Side-chain changes in a minibinder against a dienelactone hydrolase family protein

The target was a dienelactone hydrolase family protein from Actinomycetes, possibly a single domain of it: DCPAAVDGPVALVGYCMGAQLALYTAGTHPDRVAAVAGFHGARLATDLPDSPHLLADRITAEVYFGQAENDSAKELERLEKALSEAGVRHRCEVYPGTQHGYTQADTSAYDEEGDRRHRAAMLDLLSRTFRQQSR

The starting design was a minibinder of 76 residues: MKSEKIYRIRFIILPRNPDEGFTIVKIYEIEVGESFLKEAFEKLSEILDEVKGYFAIIIVDEAGYKVKVDEILKIN

All structures and outcomes described here came from computation, and none was measured in the laboratory.

The site centred on a target strand running from Val10 to Tyr15, with a helical surface on either side. In the starting design, the binder's third strand paired with it through backbone hydrogen bonds from Phe55, Ile57 and Ile59. The binder's first helix laid Phe36, Leu37, Phe41, Leu44 and Leu48 along one surface, which included target Met17, Leu21, Tyr24, Thr25 and His29. Other binder residues reached target Met122, Leu126 and Phe130 on the second surface. Each variant was made from the current lead, initially the starting design, and compared with it.

The variant F36L/V51N was predicted to destabilize the complex greatly. Binder Phe36, in the first helix, had rested against target Met17, and the backbone of loop residue Val51 had hydrogen-bonded to target Arg32. Neither replacement kept a consistent contact. The binder shifted, its Phe11 leaving target Leu21 and its Leu37 leaving target Gln20 and Tyr24. Leucine may cover a methionine less well than an aromatic ring does, but the two changes could not be judged separately.

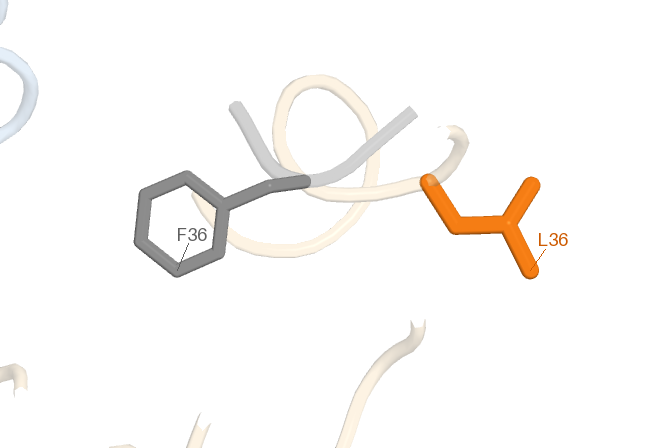
F36L, with the old binder laid onto the new pose, the old side chain gray and the new one orange; target residues, blue in these close-ups, are too distant to be drawn here. Dashes in these pictures mark polar contacts in a single prediction; the text follows the consensus of the predictions, so the two can differ.

L48N/V60I ranked far lower than the lead. Binder Leu48 had touched target Val10 and His29 and made a backbone hydrogen bond to Arg32, and asparagine retained none of this. The binder adopted a different pose, in which strand position 60 left target Tyr15 for Ala11, Leu126 and Phe130, bonding to the Ala11 backbone. Putting a polar amide in a nonpolar contact was a plausible cause, although neither change was isolated.

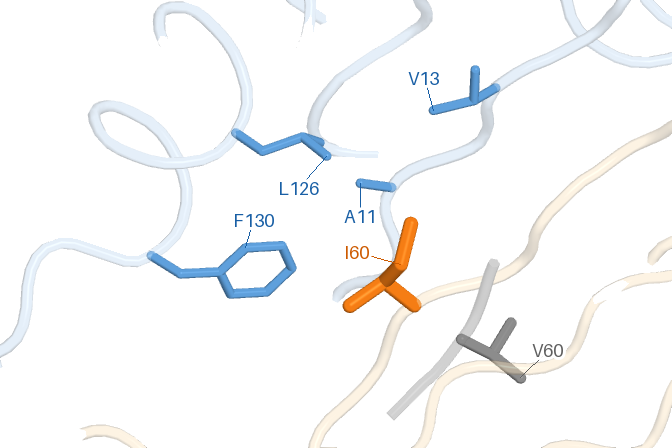
V60I, with the old binder laid onto the new pose, beside target Ala11, Val13, Leu126 and Phe130.

On its own, L44N was expected to hurt severely. Leu44 lay on the inward face of the binder's first helix, against target Leu21 and Thr25. Asn44 had no lasting partner, and the binder again settled in a different pose. Burying an amide is costly unless it finds hydrogen bonds to replace those it made with water, so the result suggested that this position needed a nonpolar side chain.

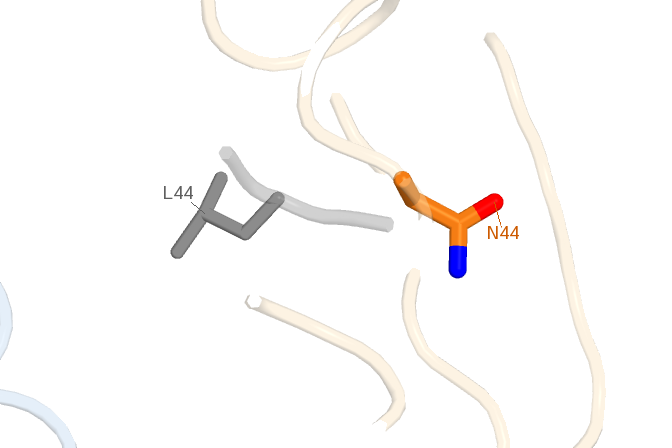
L44N, with the old binder laid onto the new pose and no target residue near enough to draw.

A40M also ranked far lower. Binder Ala40, one helical turn from Leu44, had only grazed target Leu21. With methionine there, the binder could not be placed reliably, so no new contacts could be read. The light contact of alanine probably reflected a narrow space with little room for a longer side chain.

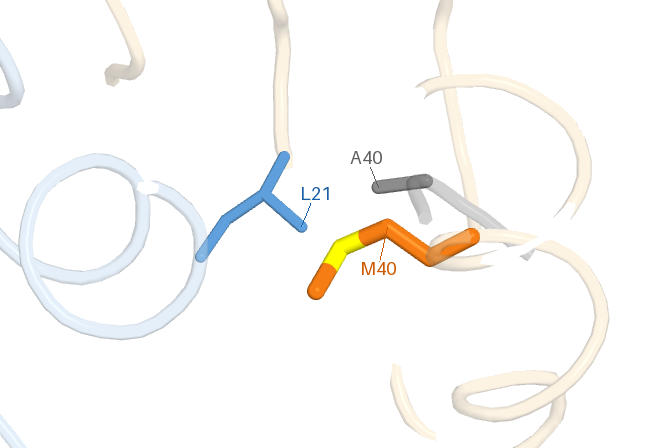
A40M, with the variant laid onto the earlier design's pose, beside target Leu21.

A large predicted destabilization followed from I59L. Binder Ile59 had made backbone hydrogen bonds to target Val13 and Tyr15 while its side chain nestled against Gly18, Leu21 and Ala22. Leu59 merely touched Tyr15. New contacts from binder Phe22 to target Leu123 and from the binder Glu71 backbone to target Arg119 did not compensate. Isoleucine branches at its beta carbon and favors strands, whereas leucine branches one atom farther out. That difference in shape probably upset both the fit and the strand pairing.

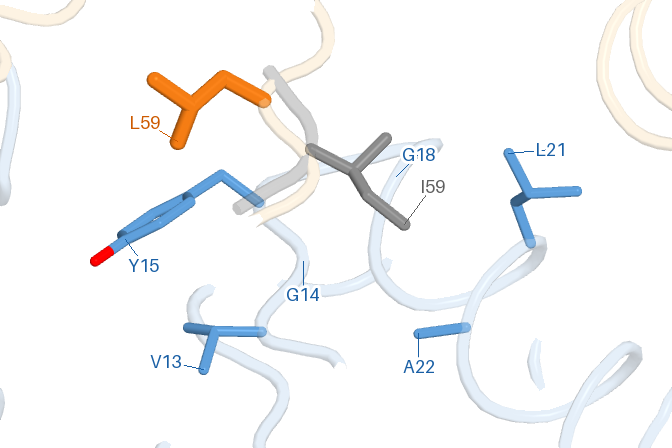
I59L beside target Val13, Gly14, Tyr15, Gly18, Leu21 and Ala22.

The neighboring change, I58W, ranked far below the lead. Binder Ile58 had leaned on target Tyr15, and the tryptophan variant yielded no trustworthy arrangement of the complex. The bulky indole may have been too large to fit beside the paired strands.

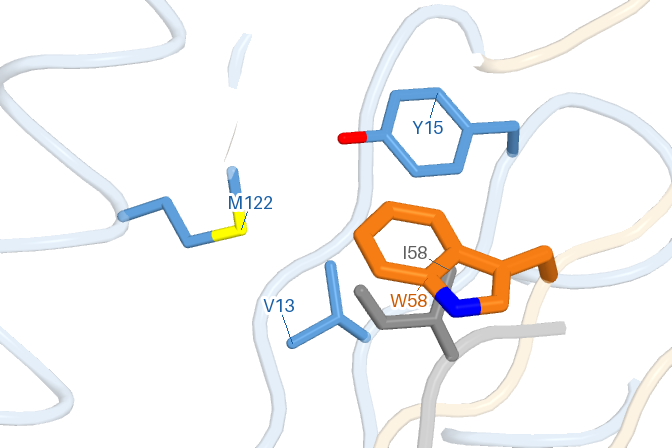
I58W, with the variant laid onto the earlier design's pose, beside target Val13, Tyr15 and Met122.

P15S was predicted to stabilize the complex, and it became the current lead. Neither proline nor serine at this position in the binder's first strand held a regular contact with the target, so the contacts did not explain the gain. Serine restores the backbone NH that proline lacks and may have suited the binder's own sheet better.

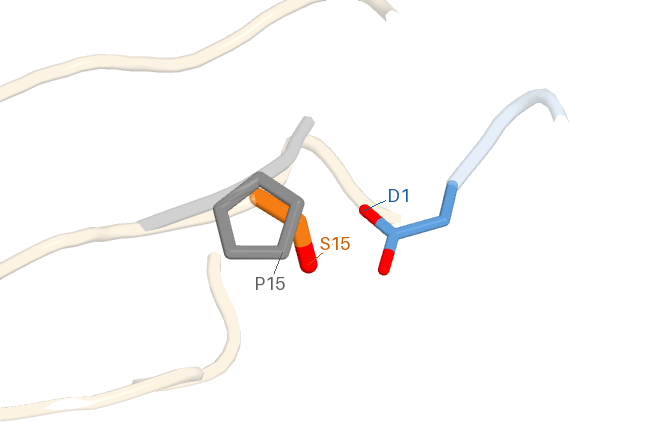
P15S beside target Asp1.

F55Y left the ranking essentially unchanged and was not kept. Both residues at this binder strand position made the same backbone hydrogen bond to target Ala11. Because that interaction used the main chain, an extra hydroxyl on the ring apparently mattered little.

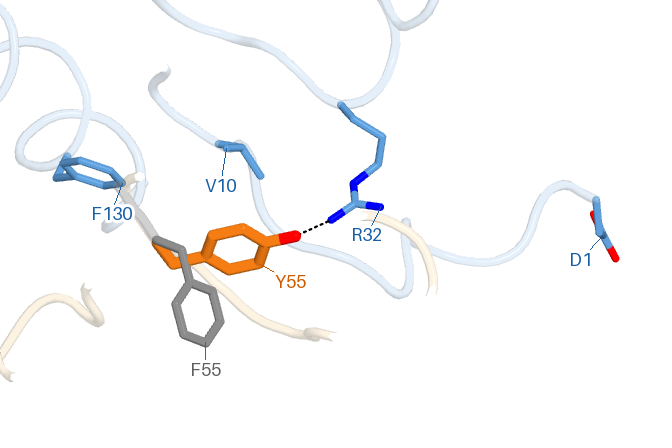
F55Y beside target Asp1, Val10, Arg32 and Phe130.

V60I/K68P ranked higher, and both changes joined P15S in the current lead. Binder position 60 gave up its contact with target Tyr15. In the binder's following loop, Lys68 had touched target Ala105, whereas Pro68 lay against Arg119 and Met122. The loop gained other contacts too: binder Asp61 met target Cys16, and the backbones of binder Ala63 and Gly64 hydrogen-bonded to target Gln104 and Ala105, respectively. Proline may have stiffened the loop in a useful shape, while also removing a positive charge near the arginine. Neither change could be credited alone, but V60I, present earlier alongside L48N, was evidently tolerable in this setting.

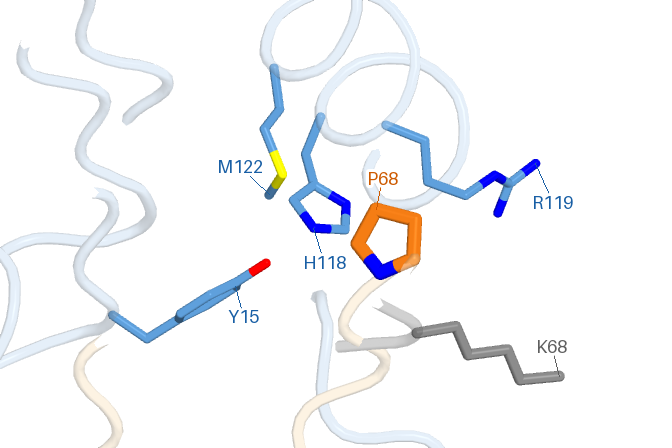
K68P, with the old binder laid onto the new pose, beside target Tyr15, His118, Arg119 and Met122.

Y54S/V67P was expected to hurt greatly. Binder Tyr54, early in the third strand, had spanned target Gly8, Pro9, Phe130 and Gln133, but serine only brushed Gly8. Binder loop residue 67 lost target Tyr15 on becoming proline. The pose shifted, and although binder Ile58 gained a backbone bond to target Val13, binder Phe11, Arg16 and Phe36 lost target Leu21, Phe130 and Met17, respectively. The missing ring, the newly constrained loop or both could have been responsible.

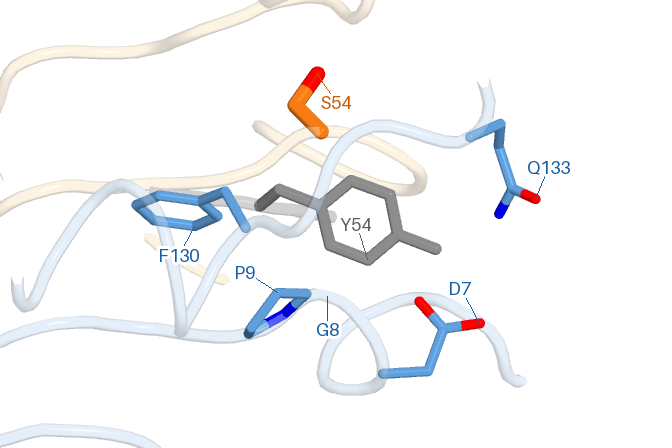
Y54S beside target Asp7, Gly8, Pro9, Phe130 and Gln133.

A56W ranked lower than the lead. Binder Ala56 had made only faint contact with target Ala11, while Trp56 formed backbone hydrogen bonds to Pro9 and Ala11. In exchange, binder Phe55 lost its bond to target Pro9, and binder Tyr54 and Ile57 lost target Gly8 and Val10. The large side chain seemed to have rearranged the strand pairing rather than added to it.

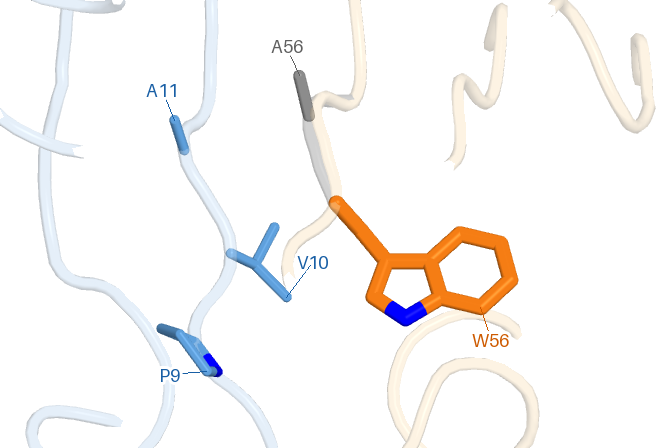
A56W beside target Pro9, Val10 and Ala11.

With L48M, the complex was predicted to be less stable. Methionine in the binder's first helix kept target His29, traded Val10 for Thr25 and made a backbone hydrogen bond to Arg32. Elsewhere, binder Tyr54 left target Gly8, and the backbone bonds from binder Phe55 to target Pro9 and binder Gly64 to target Ala105 disappeared. Nonpolar character alone was apparently insufficient, and branched leucine probably fitted better against target Val10.

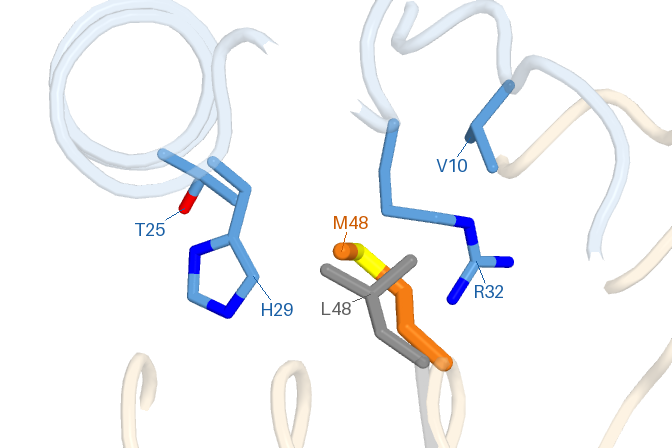
L48M beside target Val10, Thr25, His29 and Arg32.

D19N/L37H was expected to hurt. Binder loop residue Asp19 had been marginally in touch with target Arg135, and Asn19 lost that contact along with the negative charge. Binder Leu37 had covered target Gln20, Leu21, Tyr24 and Asp50, whereas His37 offered only a hydrogen bond to Gln20. Binder Gly53 also gained a backbone bond to target Val6. The new polar bonds probably did not repay the lost packing, though D19N may have contributed.

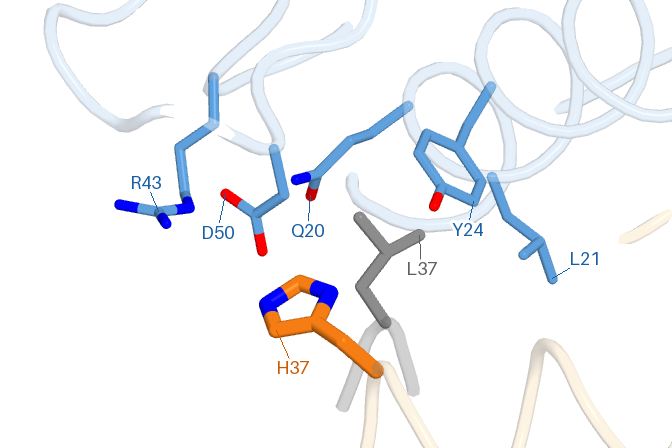
L37H beside target Gln20, Leu21, Tyr24, Arg43 and Asp50.

F11H ranked far lower. Phe11, in the binder's first strand, had pressed against target Leu21, which histidine scarcely reached. Contacts along the third strand changed as well. Binder Tyr54 and Phe55 lost their hold on the target's Gly8 and Pro9 segment, while binder Phe55, Ala56 and Ile57 found target Phe130, Ala11 and Leu126, respectively. The smaller, more polar ring was probably a poor member of the nonpolar cluster around target Leu21.

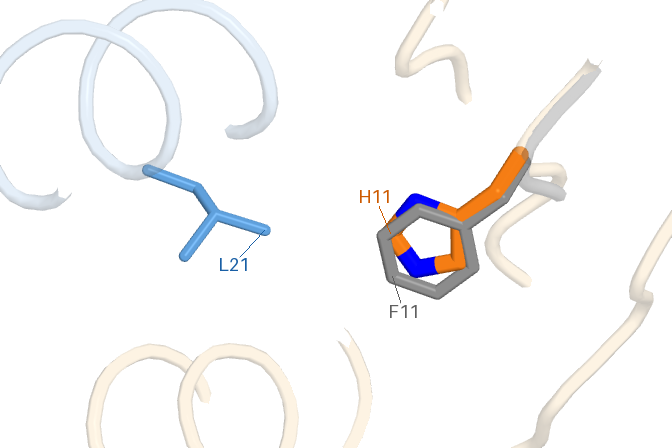
F11H beside target Leu21.

F55G was predicted to destabilize the complex. Binder Phe55 had bonded to the backbone of target Pro9 and Ala11, but glycine only skimmed Gly8 and Pro9. The binder shifted, and its Tyr7, Leu14 and Tyr54 gained contacts with target Met17, Phe130 and Gly8, respectively. Meanwhile its Phe11, Arg16 and Leu37 lost target Leu21, Phe130 and Gln20. Flexible glycine is a poor strand former, so the side chain here probably helped hold the backbone in position, a job that tyrosine could also do.

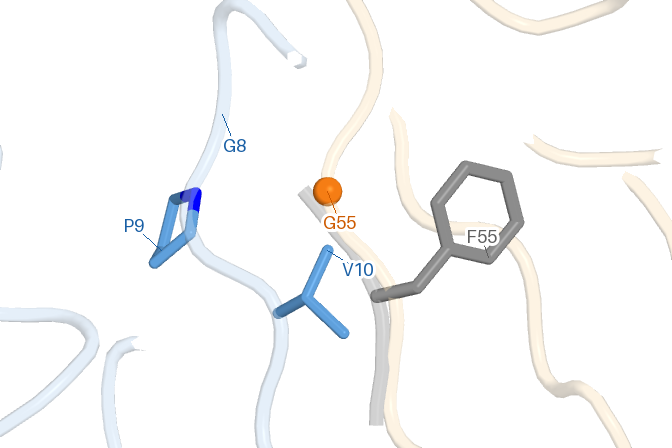
F55G beside target Gly8, Pro9 and Val10.

L37H/F55K ranked below the lead. Binder His37 retained only target Tyr24 from the leucine's contacts, and binder Lys55 kept the backbone bond to target Ala11 but not to Pro9. Binder Ser45 gained a hydrogen bond to target His29, while binder Phe41 and Ile58 lost target Thr25 and Val13. Both variants containing His37 had now lost packing and ranked lower, which pointed toward a preference for leucine without isolating it.

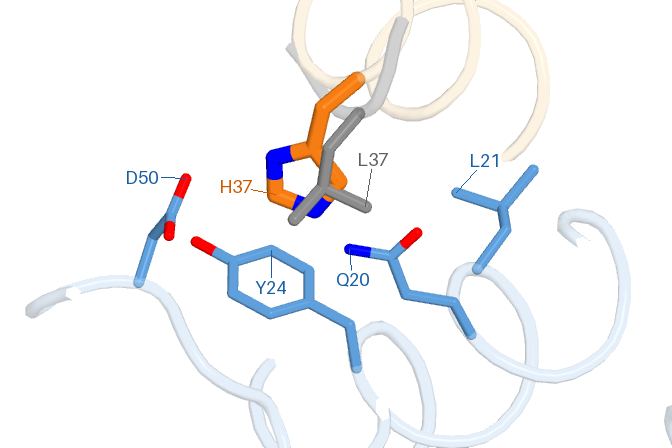
L37H beside target Gln20, Leu21, Tyr24 and Asp50.

The best design overall carried P15S/V60I/K68P, ranked higher than the starting design and had a confidently predicted interface: MKSEKIYRIRFIILSRNPDEGFTIVKIYEIEVGESFLKEAFEKLSEILDEVKGYFAIIIIDEAGYKVPVDEILKIN

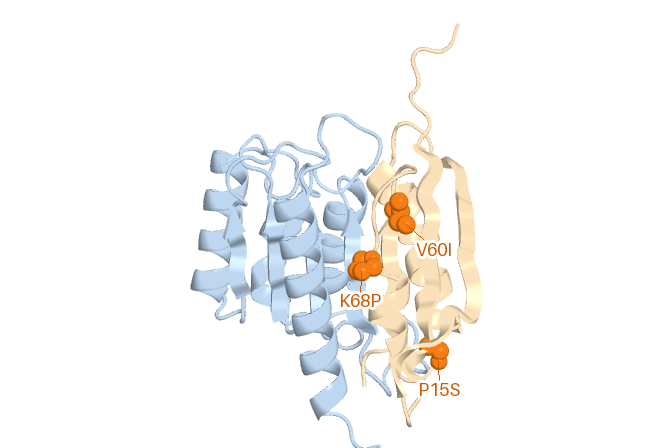
The whole final complex, with the target pale blue, the binder pale orange and the side chains that differ from the start shown as orange spheres.

For this target, the predictions favored a binder strand paired with the stretch from target Pro9 to Tyr15 through binder positions 55, 57 and 59. They favored isoleucine at binder positions 58 and 59, a small residue at 56, and phenylalanine or tyrosine at 55. The target surface around Leu21 was best matched by closely fitted nonpolar groups: binder Phe11, Leu44 and Leu48, with small Ala40 among them. Binder Phe41 also covered this surface but was never varied, and the support for binder Phe36, Leu37 and Tyr54 came only from paired changes.

The gains came from serine at binder position 15 and from Ile60 and Pro68 together. In the resulting model, the binder's loop bonded to target Thr103, Gln104 and Ala105, binder Lys66 and Glu71 formed salt bridges with target Asp115 and Arg119, and binder Ile72 and Ile75 lay against target Leu126. The predictions argued against polar residues in the nonpolar cluster, added bulk at binder positions 40, 56 and 58, and glycine at 55. Even the conservative-looking I59L and L48M were expected to hurt, so shape appeared to matter as well as nonpolar character.